Biochemist: How does a binder cover exposed hydrocarbon when positive charges sit right beside it? That is the problem at this site on the alpha subunit of a bacterial 2-oxoacid ferredoxin oxidoreductase.

The target is: MEHNEEGKPSESASNRQQQMEKRMRKIEQLLIESPVEANLQHEDADILYIGFISTKGAIQEGSNRLNQQGIKVNTIQIRQLHPFPTSVIQDAVNKAKKVVVVEHNYQGQLASIIKMNVNIHDKIENYTKYDGTPFLPHEIEEKGKIIATEIKEMV

The starting 81-residue minibinder is: SELERIVLNLRDLFRSEDFADAEEIREFAQMALGAVLKKYPNSFSRSQIRELRFSADNVKSEEDGMAFFALLYAIVARNSQ

Modelled complex:
Amino acid sequence: MEHNEEGKPSESASNRQQQMEKRMRKIEQLLIESPVEANLQHEDADILYIGFISTKGAIQEGSNRLNQQGIKVNTIQIRQLHPFPTSVIQDAVNKAKKVVVVEHNYQGQLASIIKMNVNIHDKIENYTKYDGTPFLPHEIEEKGKIIATEIKEMV
Amino acid sequence: SELERIVLNLRDLFRSEDFADAEEIREFAQMALGAVLKKYPNSFSRSQIRELRFSADNVKSEEDGMAFFALLYAIVARNSQ
């Protein structure tokens, strides 16, 4: 088909190619994405932080600060809940003194799902916000310092 | 296994797509197979690859696409035993 827009794809052909490219990117992303993103550098951690999707940045930076201060922190960021990543979370829980679930849901829905699938041994604590503001790295850092102090004082 | 989970997620992505025609459906199956084979080149026998390629190349409907993903899953699950 020939028209005044020679060398320019038709709107229909451009839309078809855009959809194909989007689908290729989605397929490729599924192949590189694991159900969790984990930083499990400690075989004997003081704290395990567990988050889902939106809390990643605060948890990673707050935990990095805590590790630099000598508080042993592991992290798991869950990407997919179905199927639930039971074995990696159970292993991480077993290696930690305290488990902190960071979530915005004041009803603790993530913590409940974890408890349904993993033996927590009463190590679990929720850290929630219900004011709609995102978690900040210093909030994760401050929470970890409090927990580390509580662990020392249990002796 | 990781490959079993990837196949189920690809099937779910397939279900979620709004395809314009049979060609787009077939292209999705072919792209998904190509990506899986590229990442896991040693996870399938030559005969399994031929079977999967034949199935993907003959997709003409969403029903055929679902049959392709079922075959891919069955092969992956069998290879995991």
């Amino acid at each position: 088909m020939e028209h005044n827009e020679e060398g320019k794809p038709s709107e229909s052909a451009s839309n078809r190619q855009q959809q194909m490219e989007k689908r290729m990117r989605k397929i490729e992303q599924l192949l590189i994405e694991s159900p969790v993103e984990a930083n499990l550098q400690h075989e004997d951690a003081d704290i395990l932080y567990i988050g889902f999707i939106s809390t990643k940045g605060a948890i990673q930076e707050g935990s990095n600060r805590l590790n630099q201060q000598g508080i042993k922190v592991n992290t798991i960021q869950i990407r997919q809940l179905h199927p639930f990543p039971t074995s990696v979370i159970q292993d991480a829980v077993n290696k930690a003194k305290k488990v902190v679930v960071v979530e915005h849901n004041y009803q603790g829905q993530l913590a409940s799902i974890i408890k349904m699938n993993v033996n927590i041994h009463d190590k679990i604590e929720n850290y929630t916000k219900y004011d709609g503001t995102p978690f900040l790295p210093h909030e994760i850092e401050e929470k970890g310092k409090i927990i580390a102090t509580e662990i020392k004082e249990m002796v | 296994s990781e490959l079993e989970r990837i196949v189920l997620n690809l099937r779910d992505l397939f279900r979620s797509e709004d395809f314009a025609d049979a060609e787009e459906i077939r292209e999705f199956a072919q792209m998904a197979l190509g990506a899986v084979l590229k990442k896991y080149p040693n996870s399938f026998s030559r005969s399994q690859i031929r079977e999967l390629r034949f199935s993907a190349d003959n997709v003409k409907s969403e029903e055929d696409g679902m049959a392709f993903f079922a075959l891919l899953y069955a092969i992956v699950a069998r290879n995991s035993q």

Structural biologist: Every structure and binding effect here is computed, not measured. At the outset, Ile6, Leu10 and Leu13 on the binder's first helix cover a patch formed by target Ile27, Leu30 and Leu31. Acidic residues in the following loop and second helix pair with target Arg16, Arg23 and Lys26. Each variant is compared with the parent sequence, meaning the best binder so far.

Biochemist: Is Leu10→Gln + Phe19→Val something I'd regret ordering?

Structural biologist: Probably; predicted binding gets worse. Binder Leu10 lies against target Ile27 and Leu30, and the binder's loop residue Phe19 against target Arg23. The variant has no reliable placement, but a polar amide and a smaller side chain plausibly cover those surfaces less well.

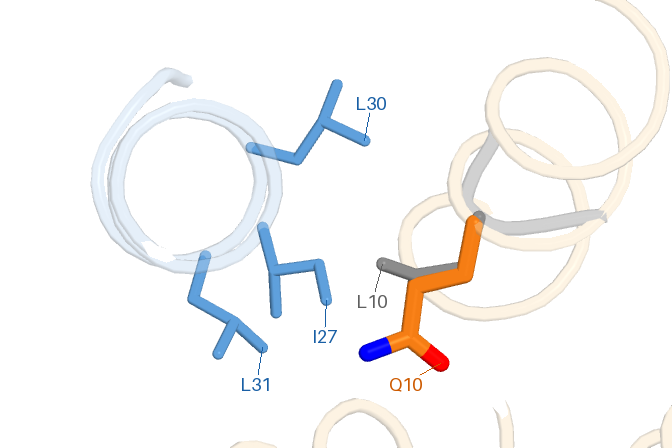
Leu10→Gln is overlaid on the parent pose near target Ile27, Leu30 and Leu31, with the old side chain gray, the new one orange and target residues blue. In every panel, a dashed line is a polar contact in that particular model; only those that persist from model to model count as bonds in the text.

Biochemist: Does Leu13→Ile + Glu24→Asp strengthen or weaken the complex?

Structural biologist: It is predicted to weaken it. Binder Leu13 touches target Lys26, Ile27 and Leu30, while Glu24, on the binder's second helix, forms salt bridges with target Arg16 and Arg23. The new contacts are uncertain, though the shorter aspartate may struggle to reach those arginines.

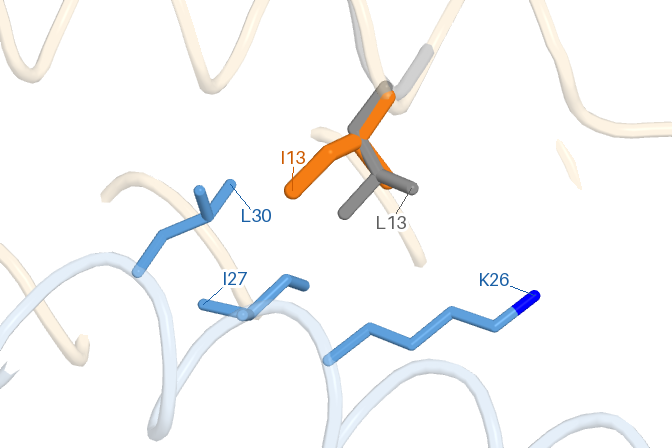
Leu13→Ile is set on the parent pose beside target Lys26, Ile27 and Leu30.

Biochemist: Does Phe19→Lys + Glu23→Leu do anything to binding at all?

Structural biologist: Yes, it weakens modelled binding. No dependable structure emerges, but lysine would bring positive charge toward target Arg23, where the ring rests, and leucine cannot keep binder Glu23's salt bridge to target Arg16.

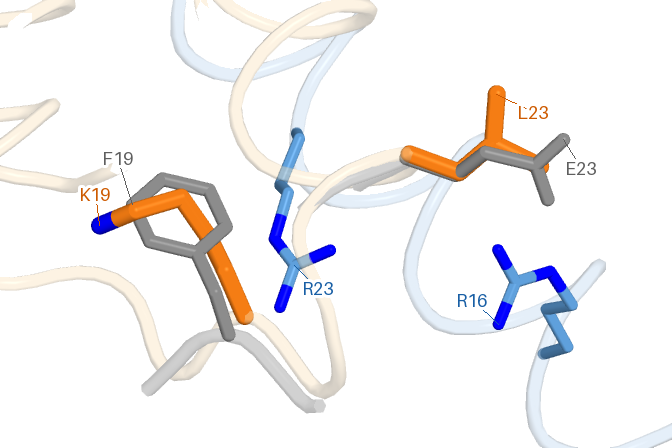
Glu23→Leu + Phe19→Lys is overlaid on the parent pose near target Arg16 and Arg23.

Biochemist: Pick the word for binding with Leu13→Ile + Ala35→Val: stronger or weaker?

Structural biologist: Neither; it is predicted to be about equal, so the parent sequence stays. On the binder's second helix, Val35 meets target Ile27 and Leu31, which alanine only grazes. Binder Ile13 trades target Ile27 for Ile53, and the pose shifts, adding contacts with target Leu81 and His82. Gains and losses may cancel.

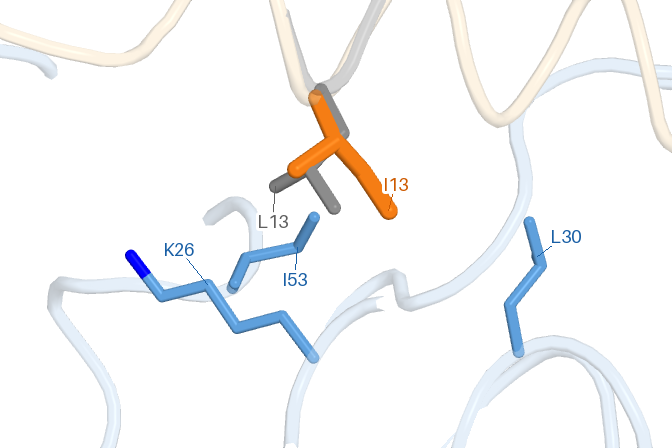
Leu13→Ile appears with target Lys26, Leu30 and Ile53, the old binder overlaid on the new pose.

Biochemist: Would I regret ordering Glu24→Asp + Lys39→Ile?

Structural biologist: Probably; computed binding gets worse. Lys39, on the binder's second helix, touches target Leu31 and hydrogen-bonds to its backbone, a bond isoleucine's side chain cannot make. The variant's geometry is unresolved. Shortening the acid facing target Arg16 and Arg23 is again a suspect, though not an isolated one.

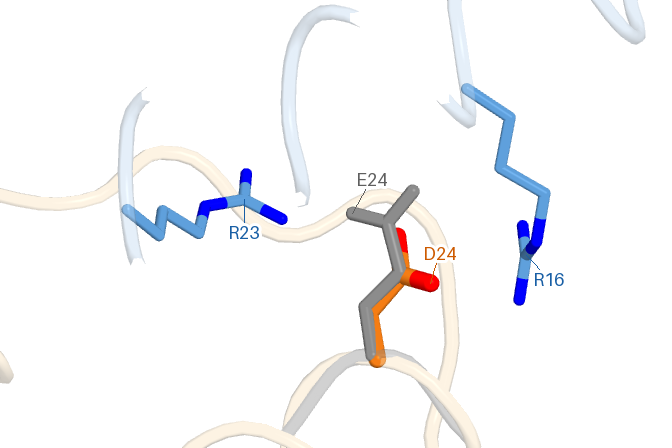
Glu24→Asp is placed on the parent pose beside target Arg16 and Arg23.

Biochemist: Does Asp12→Glu + Asp18→Ile strengthen or weaken the complex?

Structural biologist: It strengthens it greatly in the prediction, and both swaps enter the parent sequence. On the binder's first helix, Asp12 has no steady partner, whereas the longer Glu12 reaches target Phe52 and Leu81. In the binder's loop, Ile18 keeps the backbone hydrogen bond to target Arg23 and adds packing against target His104, Gly132, Thr133 and Pro134.

Binder Asn9 also gains hydrogen bonds to the backbone of target Leu81 and His82, and binder Leu8 meets that histidine, although binder Lys39 stops packing against target Leu31. Covering the target's loops probably explains the gain, but neither swap can take sole credit.

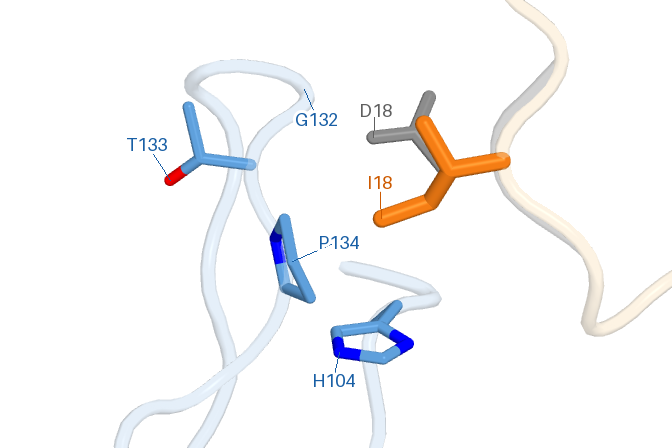
Asp18→Ile appears with target His104, Gly132, Thr133 and Pro134, the old binder overlaid on the new pose.

Biochemist: Does Ile6→Gln + Leu10→Tyr affect binding at all?

Structural biologist: Yes, it sharply weakens predicted binding. In the parent sequence, these first-helix residues cover target Ile27, Leu30 and Leu31. The variant cannot be placed with confidence; glutamine may be too polar for that patch, and tyrosine too bulky.

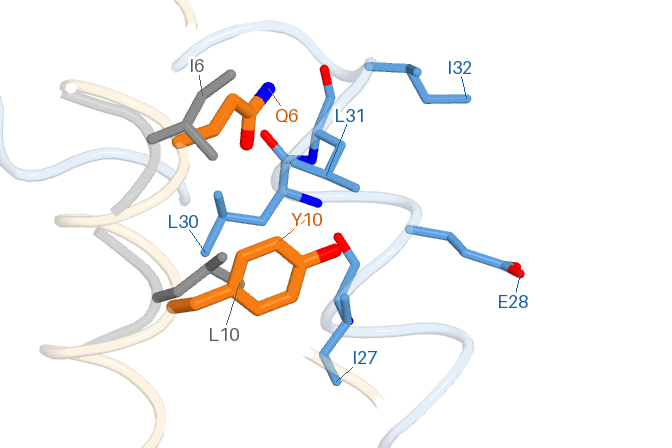
Leu10→Tyr + Ile6→Gln is set on the parent pose near target Ile27, Leu30 and Leu31.

Biochemist: Stronger or weaker with Arg5→Gln + Leu13→Trp?

Structural biologist: Weaker, as modelled. Binder position 5 touches target His82 either way. The tryptophan gains target Arg23 and Phe52 but gives up Leu30. Binder Glu17 also loses its salt bridge to target Lys26, and binder Phe28 leaves target Ile27, suggesting that the large indole displaces its neighbours.

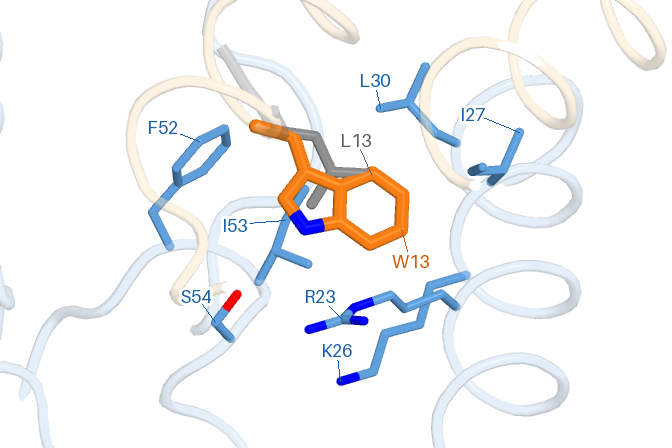
Leu13→Trp is shown among target Arg23, Lys26, Ile27, Leu30, Phe52 and Ile53.

Biochemist: Is Phe19→Gln + Glu23→Trp an order I'd regret?

Structural biologist: Probably; binding is expected to worsen. Binder Gln19 loses the ring's contact with target Arg23, and binder Trp23 lies against target Arg16 without the former salt bridge. Binder Glu17 and Ile18 also let go of target Arg23. New contacts elsewhere apparently fail to compensate for the loop's loosened hold.

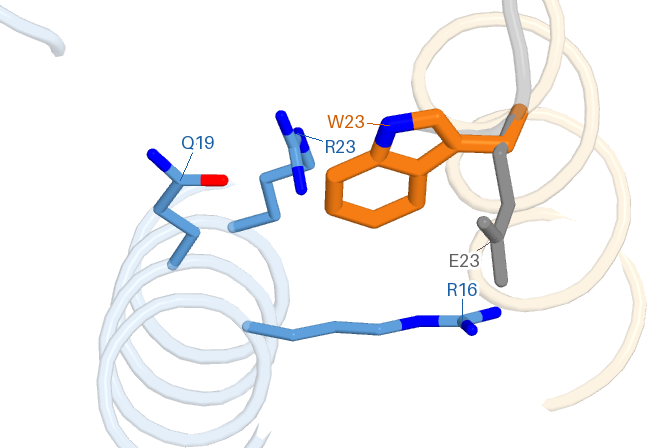
Glu23→Trp is shown with target Arg16, Gln19 and Arg23.

Biochemist: Does Glu17→Trp + Phe28→Met strengthen or weaken the complex?

Structural biologist: It weakens the predicted complex greatly. Glu17, in the binder's loop, pairs with target Arg23 and Lys26 and hydrogen-bonds to target Ser54, while binder Phe28 rests on target Arg23 and Ile27. The new arrangement is uncertain, but tryptophan cannot replace that negative charge.

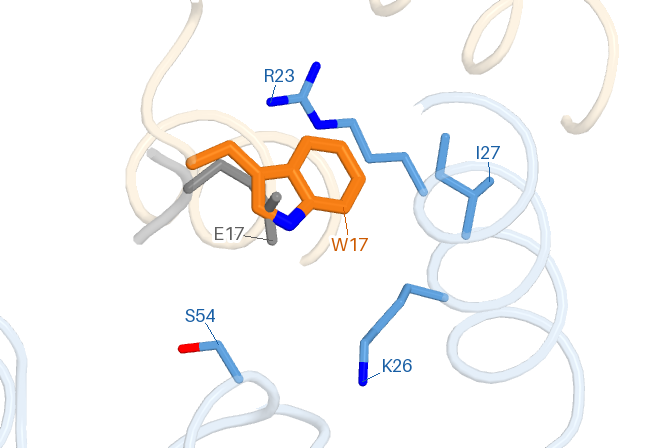
Glu17→Trp is shown with target Arg23, Lys26, Ile27 and Ser54.

Biochemist: Does Ile6→Leu + Arg15→Lys do anything to binding?

Structural biologist: Yes, it greatly strengthens computed binding, and both first-helix swaps join the parent sequence. Binder Leu6 touches target Leu31, as isoleucine does. Binder Lys15 loses arginine's hydrogen bond to target Gln109 and only brushes that residue and target Asn105. Binder Leu13 gains target Phe52, but binder Met31 leaves target Met20, among other shifts. These contacts don't explain so large a gain.

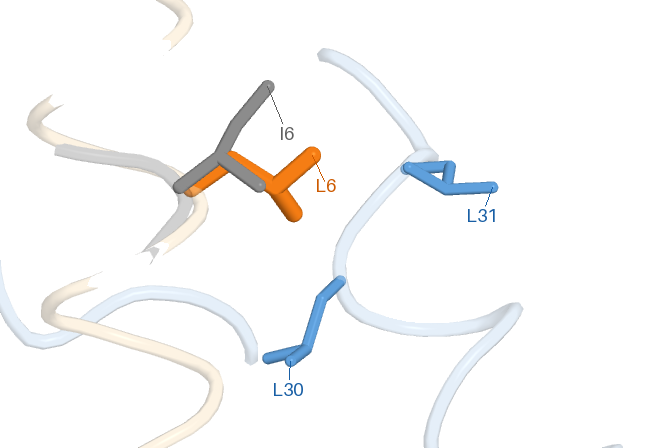
Ile6→Leu is shown beside target Leu30 and Leu31.

Biochemist: Which word fits Asn9→Trp + Glu17→Gln: stronger or weaker?

Structural biologist: Much weaker, by prediction. Binder Asn9 nestles against target Leu30, Gln80 and His82 while bonding to the backbone of target Leu81 and His82. With no trustworthy pose, I can only infer that tryptophan fits poorly there, while neutral glutamine forfeits the salt bridges to target Arg23 and Lys26.

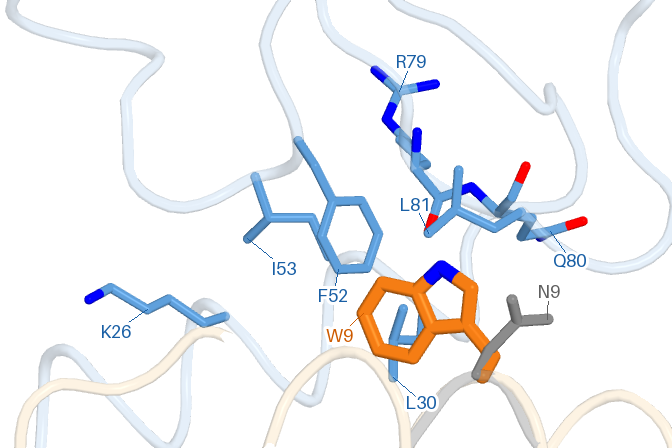
Asn9→Trp is overlaid on the parent pose near target Leu30, Phe52, Gln80 and Leu81.

Biochemist: Would I regret ordering Asn9→Thr + Leu13→Phe?

Structural biologist: Probably; modelled binding gets far worse. Binder Leu13 now sits among target Lys26, Ile27, Leu30, Phe52 and Ile53. The variant's contacts are unclear, but a ring could crowd that space, and threonine may not reach the target backbone as asparagine does.

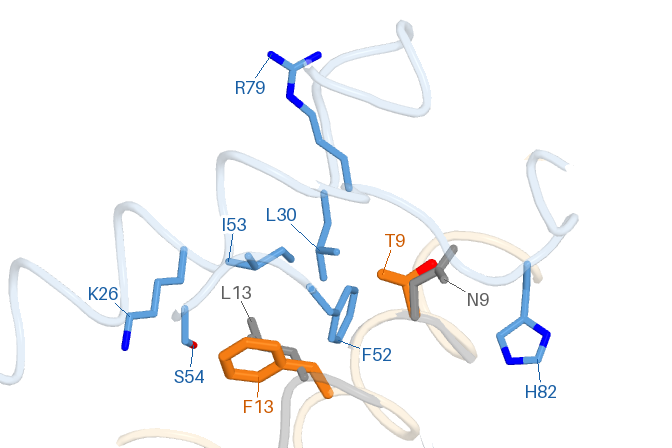
Leu13→Phe + Asn9→Thr is set on the parent pose near target Lys26, Leu30, Phe52, Ile53 and His82.

Biochemist: Does Asn9→Arg + Leu13→Met strengthen or weaken the complex?

Structural biologist: It is expected to weaken it severely. The same binder positions change, again without a credible placement. Long, flexible side chains may reproduce neither the short amide's hydrogen bonds nor leucine's compact fit.

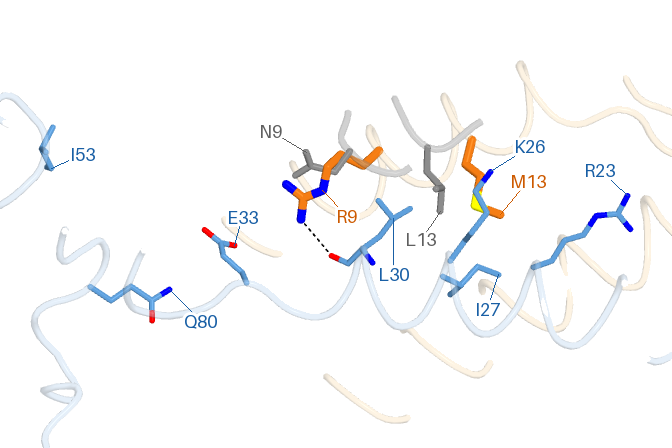
Leu13→Met + Asn9→Arg is shown with target Lys26, Ile27, Leu30, Ile53 and Gln80.

Biochemist: Does Leu13→Ile + Phe28→Tyr change binding at all?

Structural biologist: Yes, predicted binding is far weaker. Binder Ile13 loses target Ile27 and Phe52, while binder Tyr28 keeps target Ile27 and adds Arg23. Binder Glu17 loses its hydrogen bond to target Ser54. Isoleucine is tolerated alongside Ala35→Val in the starting binder, so the cost may depend on its surroundings or come from tyrosine's hydroxyl.

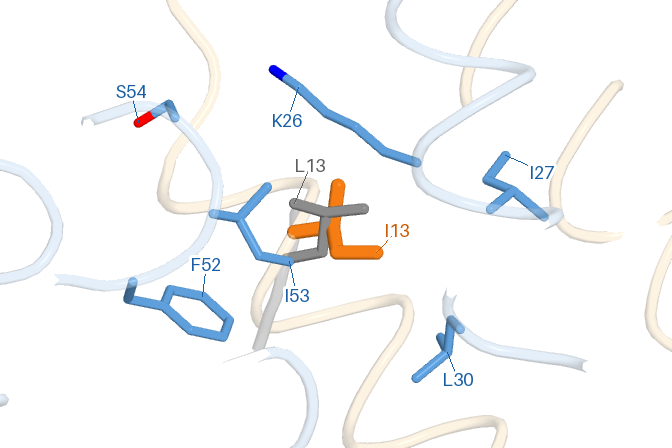
Leu13→Ile is shown among target Lys26, Ile27, Leu30, Phe52, Ile53 and Ser54.

Biochemist: Stronger or weaker for Glu17→Lys + Glu27→Gln?

Structural biologist: Far weaker, as computed. Lysine puts a positive charge where binder Glu17 pairs with target Arg23 and Lys26, so repulsion is plausible. Glu27, on the binder's second helix, touches target Met20, but without a settled pose the glutamine's effect is unknown.

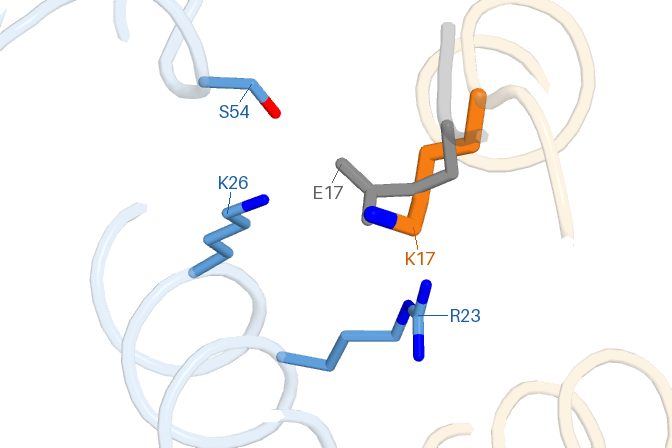
Glu17→Lys is placed on the parent pose beside target Arg23, Lys26 and Ser54.

Biochemist: Is Ile18→Asn + Ser43→Phe something I'd regret ordering?

Structural biologist: Probably; predicted binding gets much worse. Binder Asn18 keeps the backbone hydrogen bond to target Arg23 but loses the packing against target His104, Gly132 and Thr133. Binder loop position 43 has no lasting target contact either way, so losing isoleucine is the likelier cause.

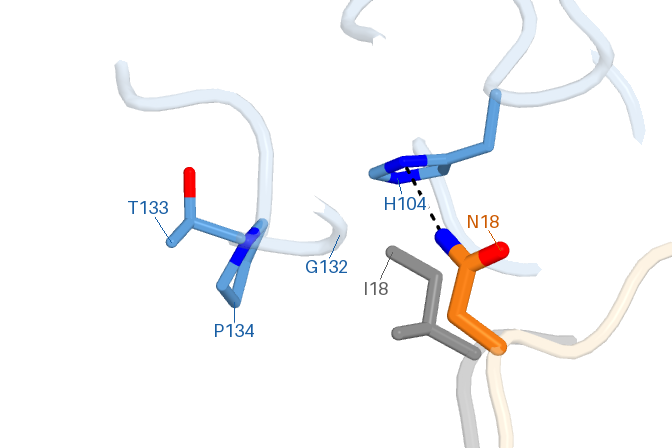
Ile18→Asn is shown with target His104, Gly132, Thr133 and Pro134.

Biochemist: Which design comes out best overall?

Structural biologist: The one carrying Ile6→Leu + Asp12→Glu + Arg15→Lys + Asp18→Ile. It is predicted to bind far better than the start, with a confidently modelled interface.

Its sequence is: SELERLVLNLRELFKSEIFADAEEIREFAQMALGAVLKKYPNSFSRSQIRELRFSADNVKSEEDGMAFFALLYAIVARNSQ

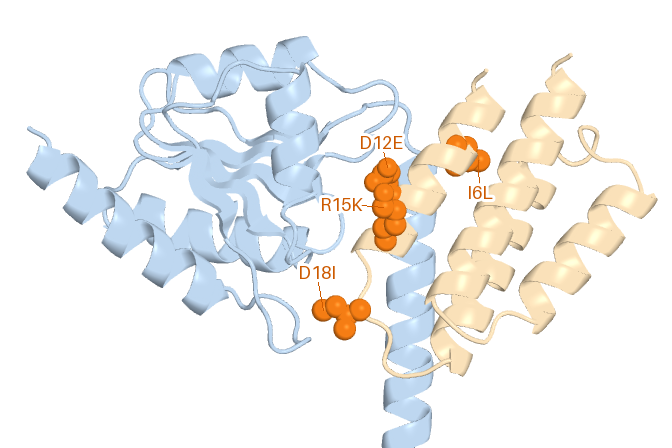
The final complex shows the target in pale blue and the binder in pale orange, with side chains that differ from the start as orange spheres.

Biochemist: So what does this target want from a binder?

Structural biologist: The predictions favor leucines at binder positions 6, 10 and 13 over the patch around target Ile27, Leu30 and Leu31, with binder Phe28 alongside. They also favor reaching the target's loops, through a small amide at binder position 9 for backbone hydrogen bonds, glutamate at 12 against target Phe52 and Leu81, and hydrophobic isoleucine at 18. Lysine at 15 accompanies a large gain, but its role is unclear.

For target Arg16, Arg23 and Lys26, they favor the binder's acids Glu17, Asp21 and Glu24, with binder Phe19 lying against target Arg23. Because the swaps come in pairs, individual preferences remain inferences. Within that limit, the predictions favor avoiding large rings at binder positions 9, 10 and 13, polar replacements at 6, 10, 18 and 19, a shorter acid at 24, and any loss of negative charge at 17.